The target was the cell filamentation protein Fic from Corynebacterium, or possibly one domain of it: MTPEQLLLVAREFCAQHKVTVTNFGALVAAASLSTAKMEGIAIHGNRVQAARAMRDLLVAYPALNAHNDAFATVCARVYMEIEDRLSLR

The starting binder was a nanobody (VHH) of 121 residues: QVQLVESGGGLVQAGGSLRLSCTASGYTGFVLAQAWYRQAPGKERELVAAIRISGSTEYADSVKGRFTISRDNTKNTVSLQMDSLKPEDTAVYYCNARGVDFITGSVERFWGQGTQVTVSS

Predicted starting complex, target first:
């Protein structure tokens, strides 16, 4: 997930919950953590671990003035779903 | 309650063009992807075009080069430009959206009621 994609999630979440971003650094850190690599290898072994790390980071290092637990959950869910294939079902 | 409203359908001669639009209202979450599906009489519903928040697009092989999906972020609208229409494009076209609800965190899918496109020869 790119910082730009996470900023889009934050913008829409803040508009609906009537809150504001107070720490853009937390958003950049969360986006970076979701794609973090060491020597070309992802630091997290799978997407679920990366999503949990992103959630936990945003809870511990809040980006918003309120509702950060809910925001962290939404961000992790968006990370898991962002490139899933559409089906004909 | 989320409501997807399609517009732009109608009757057109073969070789003509139509532009479908879909506007969401009452939405309380983050839209991950938007798509157009169609269903012709006696056939199964099929994906026509999709656009993800990443900007990536998908098209059915039968419409590639003729149809273009796009988003207008200023009006929260997804559009399908349909050029070089053929009689086999005649169908009910449905808007679809997939997103994450901001309250429950659940992935949800929403469908419009559909708009008729009829292409006469």
């Amino acid at each position: 997930m790119t910082p730009e994609q996470l900023l889009l999630v934050a913008r829409e979440f803040c508009a609906q919950h009537k809150v504001t971003v107070t720490n853009f650094g937390a958003l950049v850190a969360a986006a970076s953590l979701s794609t973090a690599k060491m020597e070309g290898i992802a630091i997290h072994g799978n997407r679920v671990q990366a999503a949990r790390a992103m959630r936990d980071l945003l809870v511990a290092y809040p980006a918003l003035n309120a509702h950060n637990d809910a925001f962290a959950t939404v961000c992790a869910r968006v990370y898991m779903e962002i490139e899933d294939r559409l089906s004909l079902r | 309650q989320v409501q997807l409203v399609e517009s732009g359908g109608g009757l057109v001669q073969a070789g003509g063009s139509l532009r479908l639009s879909c506007t969401a209202s009452g939405y309380t979450g983050f839209v991950l992807a938007q798509a157009w599906y169609r269903q012709a009489p006696g056939k199964e519903r099929e994906l026509v075009a999709a656009i993800r928040i990443s900007g990536s697009t998908e098209y059915a092989d039968s419409v590639k080069g003729r149809f273009t999906i796009s988003r207008d972020n200023t009006k929260n609208t997804v559009s399908l430009q349909m050029d070089s229409l053929k009689p086999e494009d005649t169908a009910v076209y449905y808007c679809n959206a997939r997103g994450v609800d901001f309250i429950t965190g659940s992935v949800e899918r929403f469908w419009g009621q559909g708009t008729q496109v009829t292409v006469s020869s």

The site was largely helical. One stretch of the target ran from Q5 to H17, and another from A70 to the chain's end at R89. Nonpolar residues such as L8, F13, V74, V78, I82 and L88 lay among charged ones such as E12, R77 and E81. Numbering is sequential along each chain and follows no antibody scheme. All structures and outcomes were computed, so statements about binding describe modelled interfaces that no experiment has tested. Each mutant was made from the running best, initially the starting nanobody, and compared with it.

The first mutant combined L32A, A50Y, F102P and V107L. In CDR1, L32 had rested on target V78 and E81, and in CDR2, A50 had grazed target L86. In CDR3, F102 had covered target E12, F13, Q16 and V74, while V107 lay against target R77 and E81. The mutant scored far below the start and could not be placed reliably on the target. Loss of nonpolar surface may have contributed, but no single mutation could be blamed.

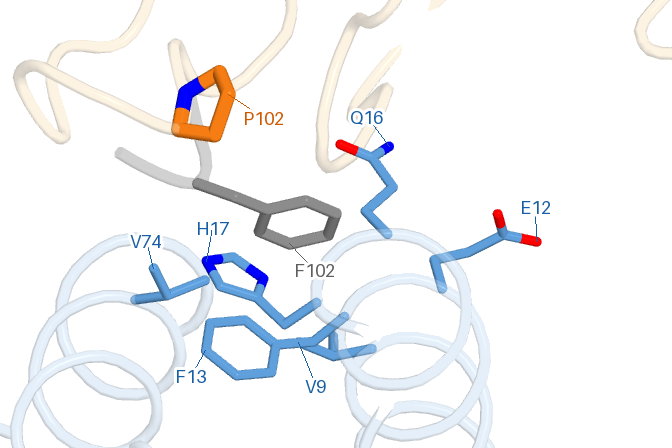
F102P is overlaid on the earlier pose near target V9, E12, F13, Q16, H17 and V74, with the old side chain gray, the new one orange and target residues blue. Each close-up shows one of several predicted models, with close polar atoms joined by dashes; only those that persist from model to model count as bonds in the text.

F30P replaced a CDR1 ring that had contacted target L8, V9, E12 and V78. The modelled interface deteriorated sharply, leaving no dependable pose. Proline removes the aromatic ring and restricts the backbone, and either effect could have unsettled the loop.

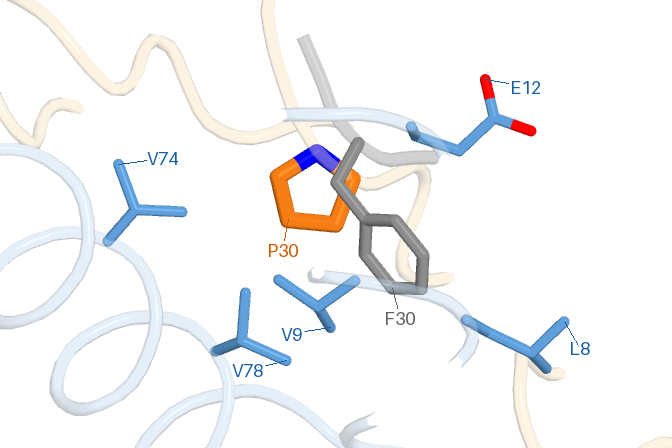
F30P is superimposed on the earlier pose beside target L8, V9, E12, V74 and V78.

G105P changed a CDR3 glycine whose backbone had hydrogen-bonded to target R77. This mutant scored above the start and became the running best. P105 lay against target T73, although binder R98 lost its salt bridge to target E81. Proline probably added useful contact while stiffening the loop in a suitable shape.

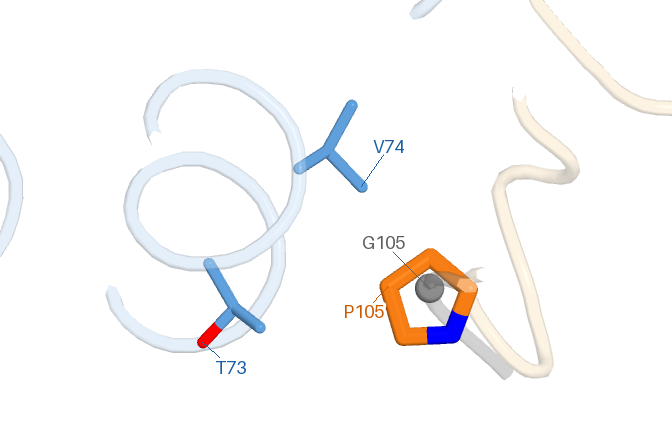
G105P is shown with target T73 and V74.

Y27K, V107K and R109Y came together. The backbone of Y27 had hydrogen-bonded to target Q16, V107 had touched target E81, and R109 had bonded to the backbone of target R89. Binding was predicted to weaken greatly, and no reliable pose emerged. Lysine might have seemed a natural partner for target E81, but without trustworthy contacts the cause of the decline remained open.

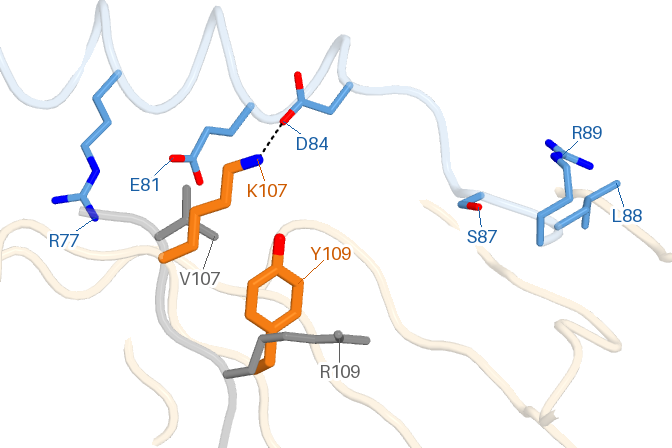
V107K and R109Y appear with target R77, E81, D84, S87, L88 and R89.

The next mutant carried I53F and S54D in CDR2, along with R109H. I53 had contacted target L8 and I82, S54 had brushed target Q5, and R109 had bonded to the target R89 backbone. The modelled interface improved, and all three mutations were kept. F53 reached target Q5 as well as L8 and I82, D54 hydrogen-bonded to that same glutamine, and H109 had no persistent partner. Closer engagement of target Q5 plausibly outweighed the lost bond, though the contributions were not separated.

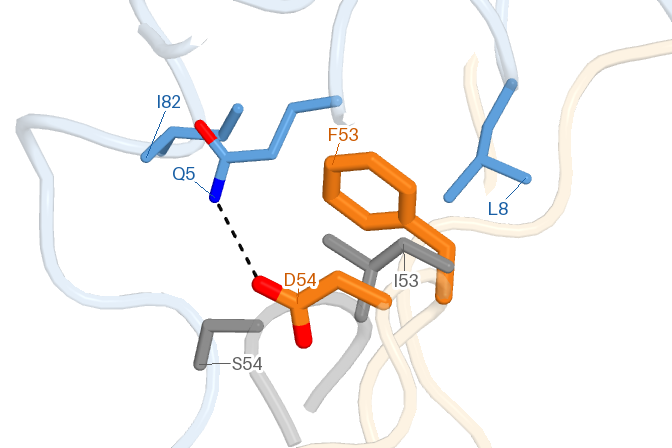
I53F and S54D are drawn with target Q5, L8 and I82.

Y27Q, R52L, D54Q and E58N followed. Y27 and E58 had made marginal contact with target Q16 and L88, respectively, R52 had no consistent partner, and D54 had bonded to target Q5. The mutant scored below the running best. Q27 hydrogen-bonded to target Q16 and L52 met target L86 and L88, but Q54 only skimmed target Q5. The new contacts may have failed to repay the loss of the aspartate's bond.

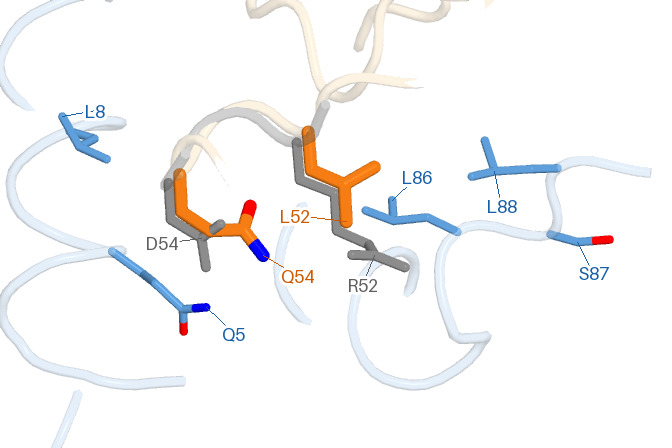
R52L and D54Q are shown with target Q5, L8, L86, S87 and L88.

L32F enlarged a side chain that had rested on target V78, E81 and L86. Predicted binding was essentially unchanged, and the leucine stayed. F32 retained only target E81, so the larger ring apparently offered no net advantage in these surroundings.

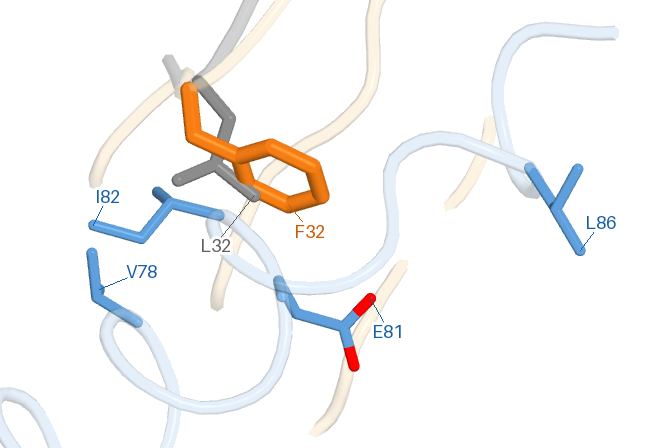
L32F appears beside target V78, E81, I82 and L86.

L32F was then combined with A33L, E58I and F102L. L32 had the same partners as before, A33 had no lasting contact, E58 had grazed target L88, and F102 had covered target E12, F13, Q16, H17 and V74. The combination was predicted to strengthen binding and became the running best. F32 now met target V78, E81 and I82, while L33 reached target I82 and L88, which I58 touched lightly. L102 kept most of the old ring's partners and bonded through its backbone to target H17. Elsewhere, binder F53 exchanged target I82 for V9, and binder F30 lost target L8. Fuller coverage of the nonpolar patch around target I82 and L88 was a likely benefit, but the credit belonged to the set.

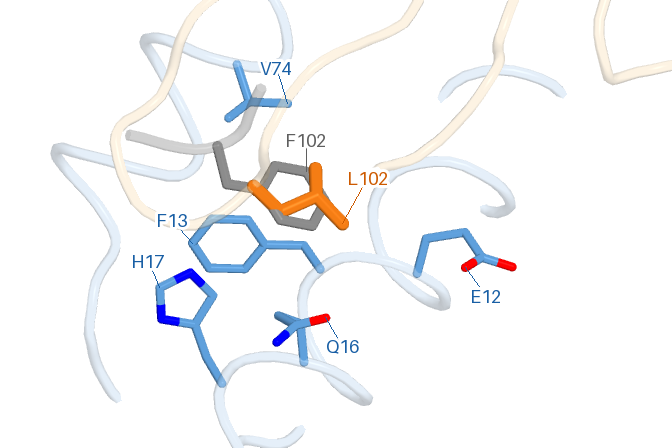
F102L is drawn with target E12, F13, Q16, H17 and V74.

Another mutant introduced F32S, L33R and S106R. F32 had lain on target V78, E81 and I82, L33 on target I82 and L88, and S106 had just reached target R77. The modelled interface deteriorated. S32 hydrogen-bonded to target E81 and R33 to the target S87 backbone, while R106 remained peripheral. The pose shifted, separating framework Y37 from target L88 and bringing binder R52 near the similarly charged target R85. Polar bonds seemed a poor exchange for nonpolar packing here.

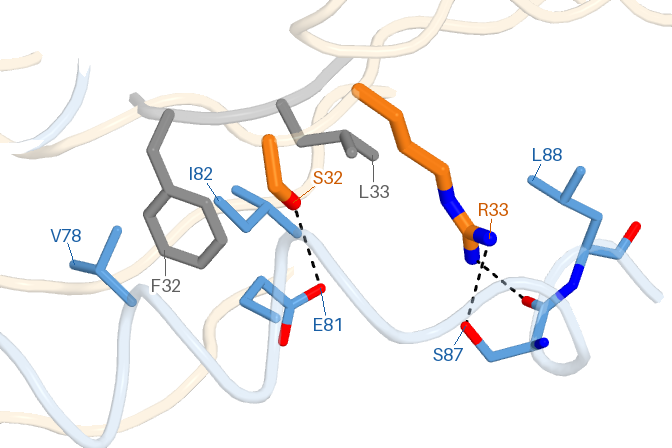
F32S and L33R appear with target V78, E81, I82, S87 and L88.

F32I, R52E, Y59R and L102I were tried together. F32 had contacted target V78, E81 and I82, R52 had bonded to the target I82 backbone, and Y59 had no regular partner. L102 had touched target E12, F13, Q16 and V74 and bonded to H17. The result scored below the running best. E52 formed a salt bridge with target R85 and R59 stayed unengaged, but I32 lost target I82, and I102 lost target E12 and the backbone bond. Isoleucine, which branches close to the backbone, may have fitted one or both positions less well.

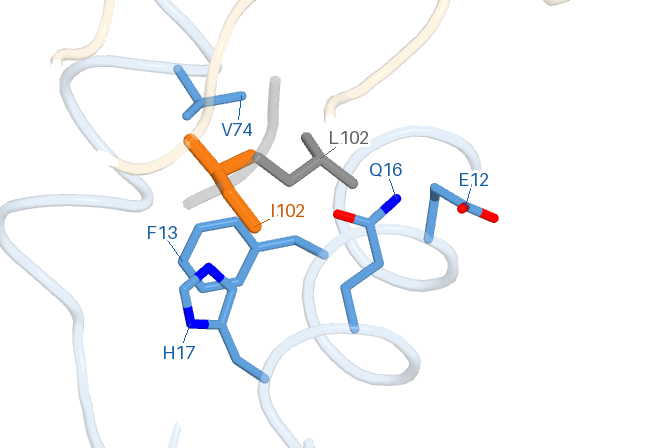
L102I is shown among target E12, F13, Q16, H17 and V74.

F30Y added a hydroxyl to a ring that had leaned on target E12. The mutant scored about level with the running best and was not retained. Y30 kept that contact, and binder F53 regained target I82. Either aromatic ring seemed acceptable.

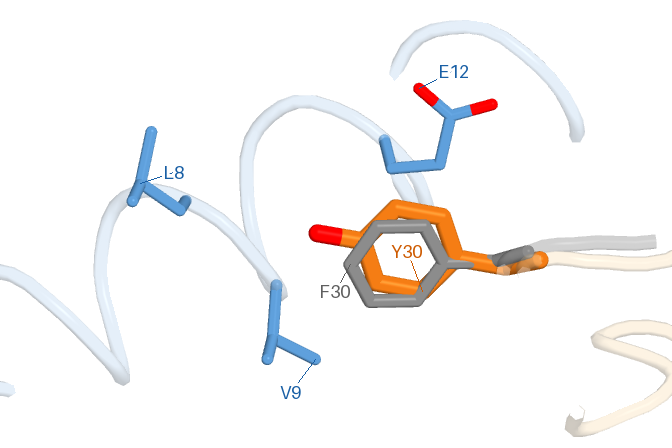
F30Y is drawn beside target L8, V9 and E12.

I58V, L102I and I103Y came next. I58 had brushed target I82 and L88, L102 had engaged target E12, F13, Q16, H17 and V74, and I103 had rested on target Q16 and H17. The modelled interface deteriorated markedly. V58 settled against target L88, but I102 kept only target F13 and H17, and Y103 found no stable contact. Binder F32 also lost target V78 and I82, suggesting that a poorer CDR3 fit may have disturbed CDR1 too.

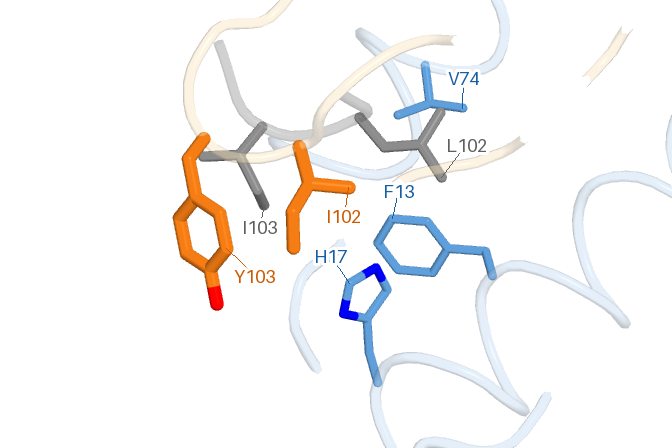
L102I and I103Y appear with target F13, H17 and V74, with the old binder overlaid on the new pose.

D54K reversed the charge of a residue that had touched and hydrogen-bonded to target Q5. The mutation was predicted to weaken binding. K54 formed a salt bridge with target E83, and the pose moved. Binder F30 and V100 gained contact with target V78, but binder F32 lost target V78 and I82, and binder Y37 lost target L88. The new ion pair may have drawn the nanobody away from a better fit.

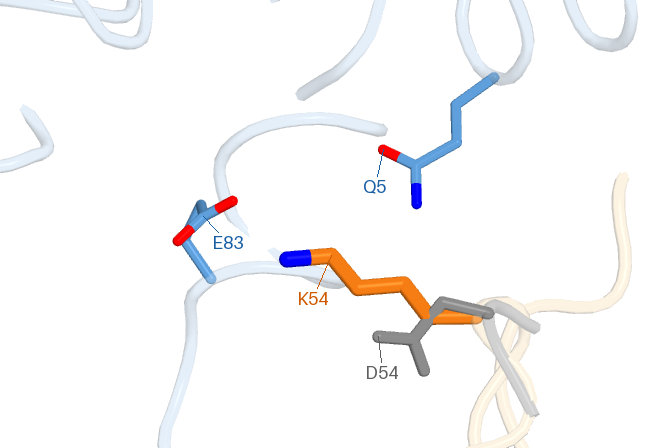
D54K is shown with target Q5 and E83, with the old binder superimposed on the new pose.

R52I replaced the CDR2 arginine that had bonded to the backbone of target I82. The modelled interface improved, making this mutant the running best. I52 lay directly against target I82, although binder R98 lost a bond to the target E81 backbone. A compact nonpolar side chain probably suited this patch better than a long, charged one. The earlier R52L had come with other mutations and so had not tested that idea cleanly.

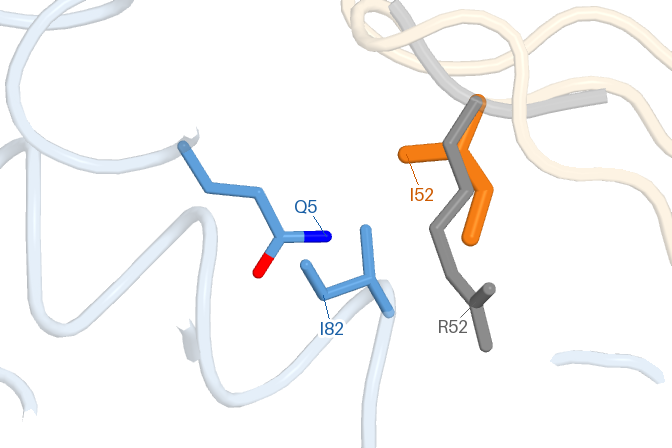
R52I appears with target Q5 and I82.

I58Y altered a residue in glancing contact with target R85 and L88. Predicted binding hardly changed, and the isoleucine remained. Y58 still only grazed target R85, while framework L47 gained contact with target L88. The position seemed too peripheral for this exchange to matter.

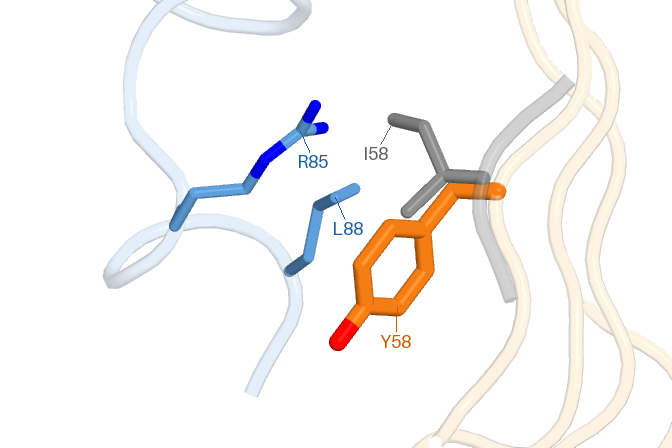
I58Y is drawn near target R85 and L88.

V107R changed the valine lying against target R77 and E81. The mutant scored far below the running best. R107 made a salt bridge with target E81, but binder F32 lost target I82 as neighbouring contacts rearranged. The arginine's bulk, or its charge near target R77, may have cost more than the bridge returned, a reading consistent with the earlier mutant containing V107K.

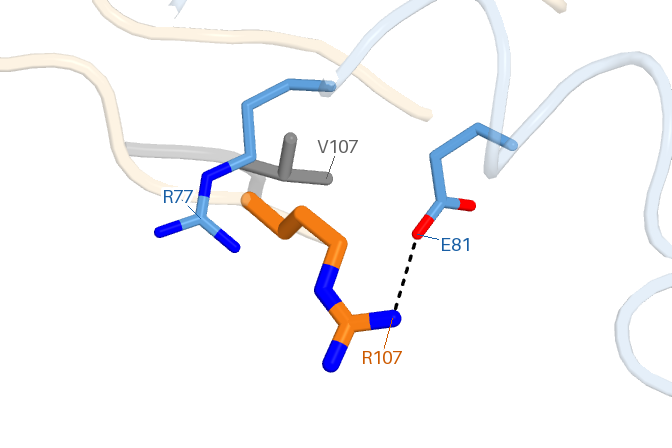
V107R is shown beside target R77 and E81.

F30L, L102Y and I103H were combined. F30 had touched target E12, L102 had engaged target E12, F13, Q16, H17 and V74, and I103 had met target Q16. Binding was predicted to weaken substantially. L30 contacted target V9 and E12, but Y102 lost target V74 and H103 scarcely reached target H17. Poorer CDR3 packing was a plausible cause, although removal of the CDR1 ring could also have mattered.

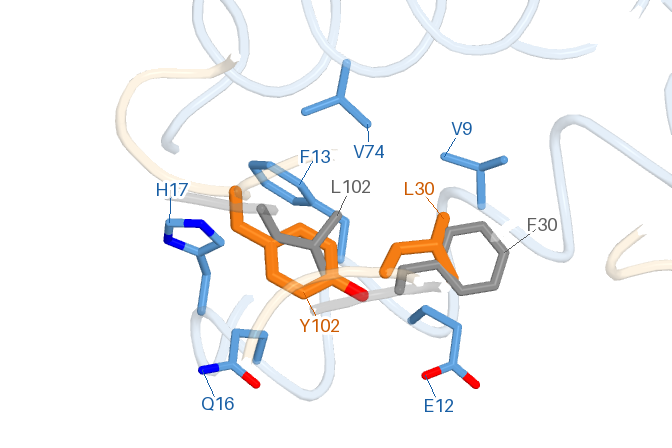
L102Y and F30L appear with target V9, E12, F13, Q16, H17 and V74.

D54T replaced the aspartate that had rested against target Q5 and hydrogen-bonded to it. The mutant scored far below the running best and had no credible pose. Loss of the carboxylate may have contributed, but serine had supported a pose in earlier designs, so the contacts did not explain the size of the decline.

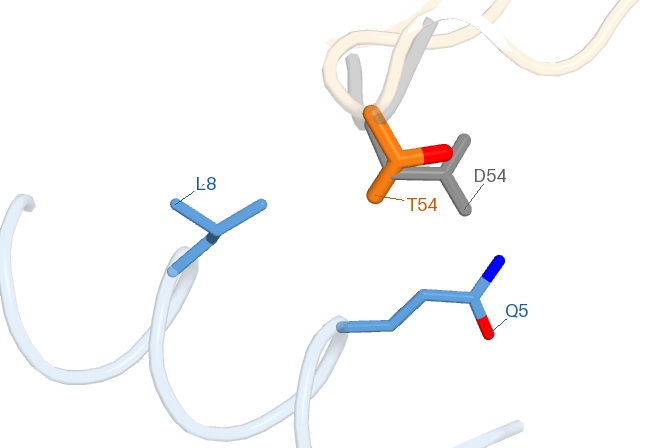
D54T is overlaid on the earlier pose beside target Q5 and L8.

The overall best design carried L32F, A33L, R52I, I53F, S54D, E58I, F102L, G105P and R109H. It scored far above the start, and its interface was predicted with confidence. Its sequence was: QVQLVESGGGLVQAGGSLRLSCTASGYTGFVFLQAWYRQAPGKERELVAAIIFDGSTIYADSVKGRFTISRDNTKNTVSLQMDSLKPEDTAVYYCNARGVDLITPSVEHFWGQGTQVTVSS

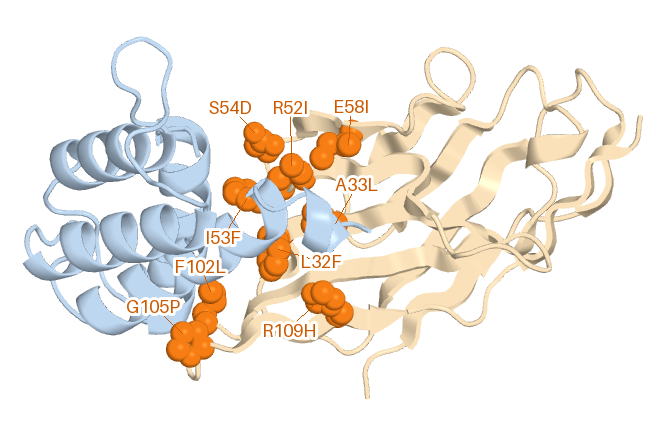
The whole final complex shows the target in pale blue and the binder in pale orange, with side chains that differ from the start as orange spheres.

Taken together, the predictions favored broad nonpolar coverage of this target. Binder F32, L33 and I52 covered the patch formed by target V78, I82 and L88, while the ring of binder F53 spanned target Q5, L8, V9 and V78. In CDR3, they favored leucine at 102 against target E12, F13, Q16 and V74, isoleucine at 103 beside target Q16, proline at 105 over target T73 and V74, and a small valine at 107 against target R77 and E81. Several of these preferences rested on combined mutations, whereas the gains from I52 and P105 were isolated. Either phenylalanine or tyrosine served at binder position 30, and position 58 tolerated a ring.

Among polar residues, the predictions favored aspartate at binder position 54, bonded to target Q5. The final model also joined binder Y37 to target L88, binder R98 to target E81 and S87, and binder H109 to target E81, though none of these was tested alone. The changes to avoid were proline at 30, lysine or threonine at 54, a long cationic side chain at 107 and, less certainly, polar replacements at 32 and 33 or isoleucine and polar rings at 102 and 103, respectively. Mutants whose new side chains formed salt bridges while nonpolar packing was lost were consistently predicted to bind more weakly.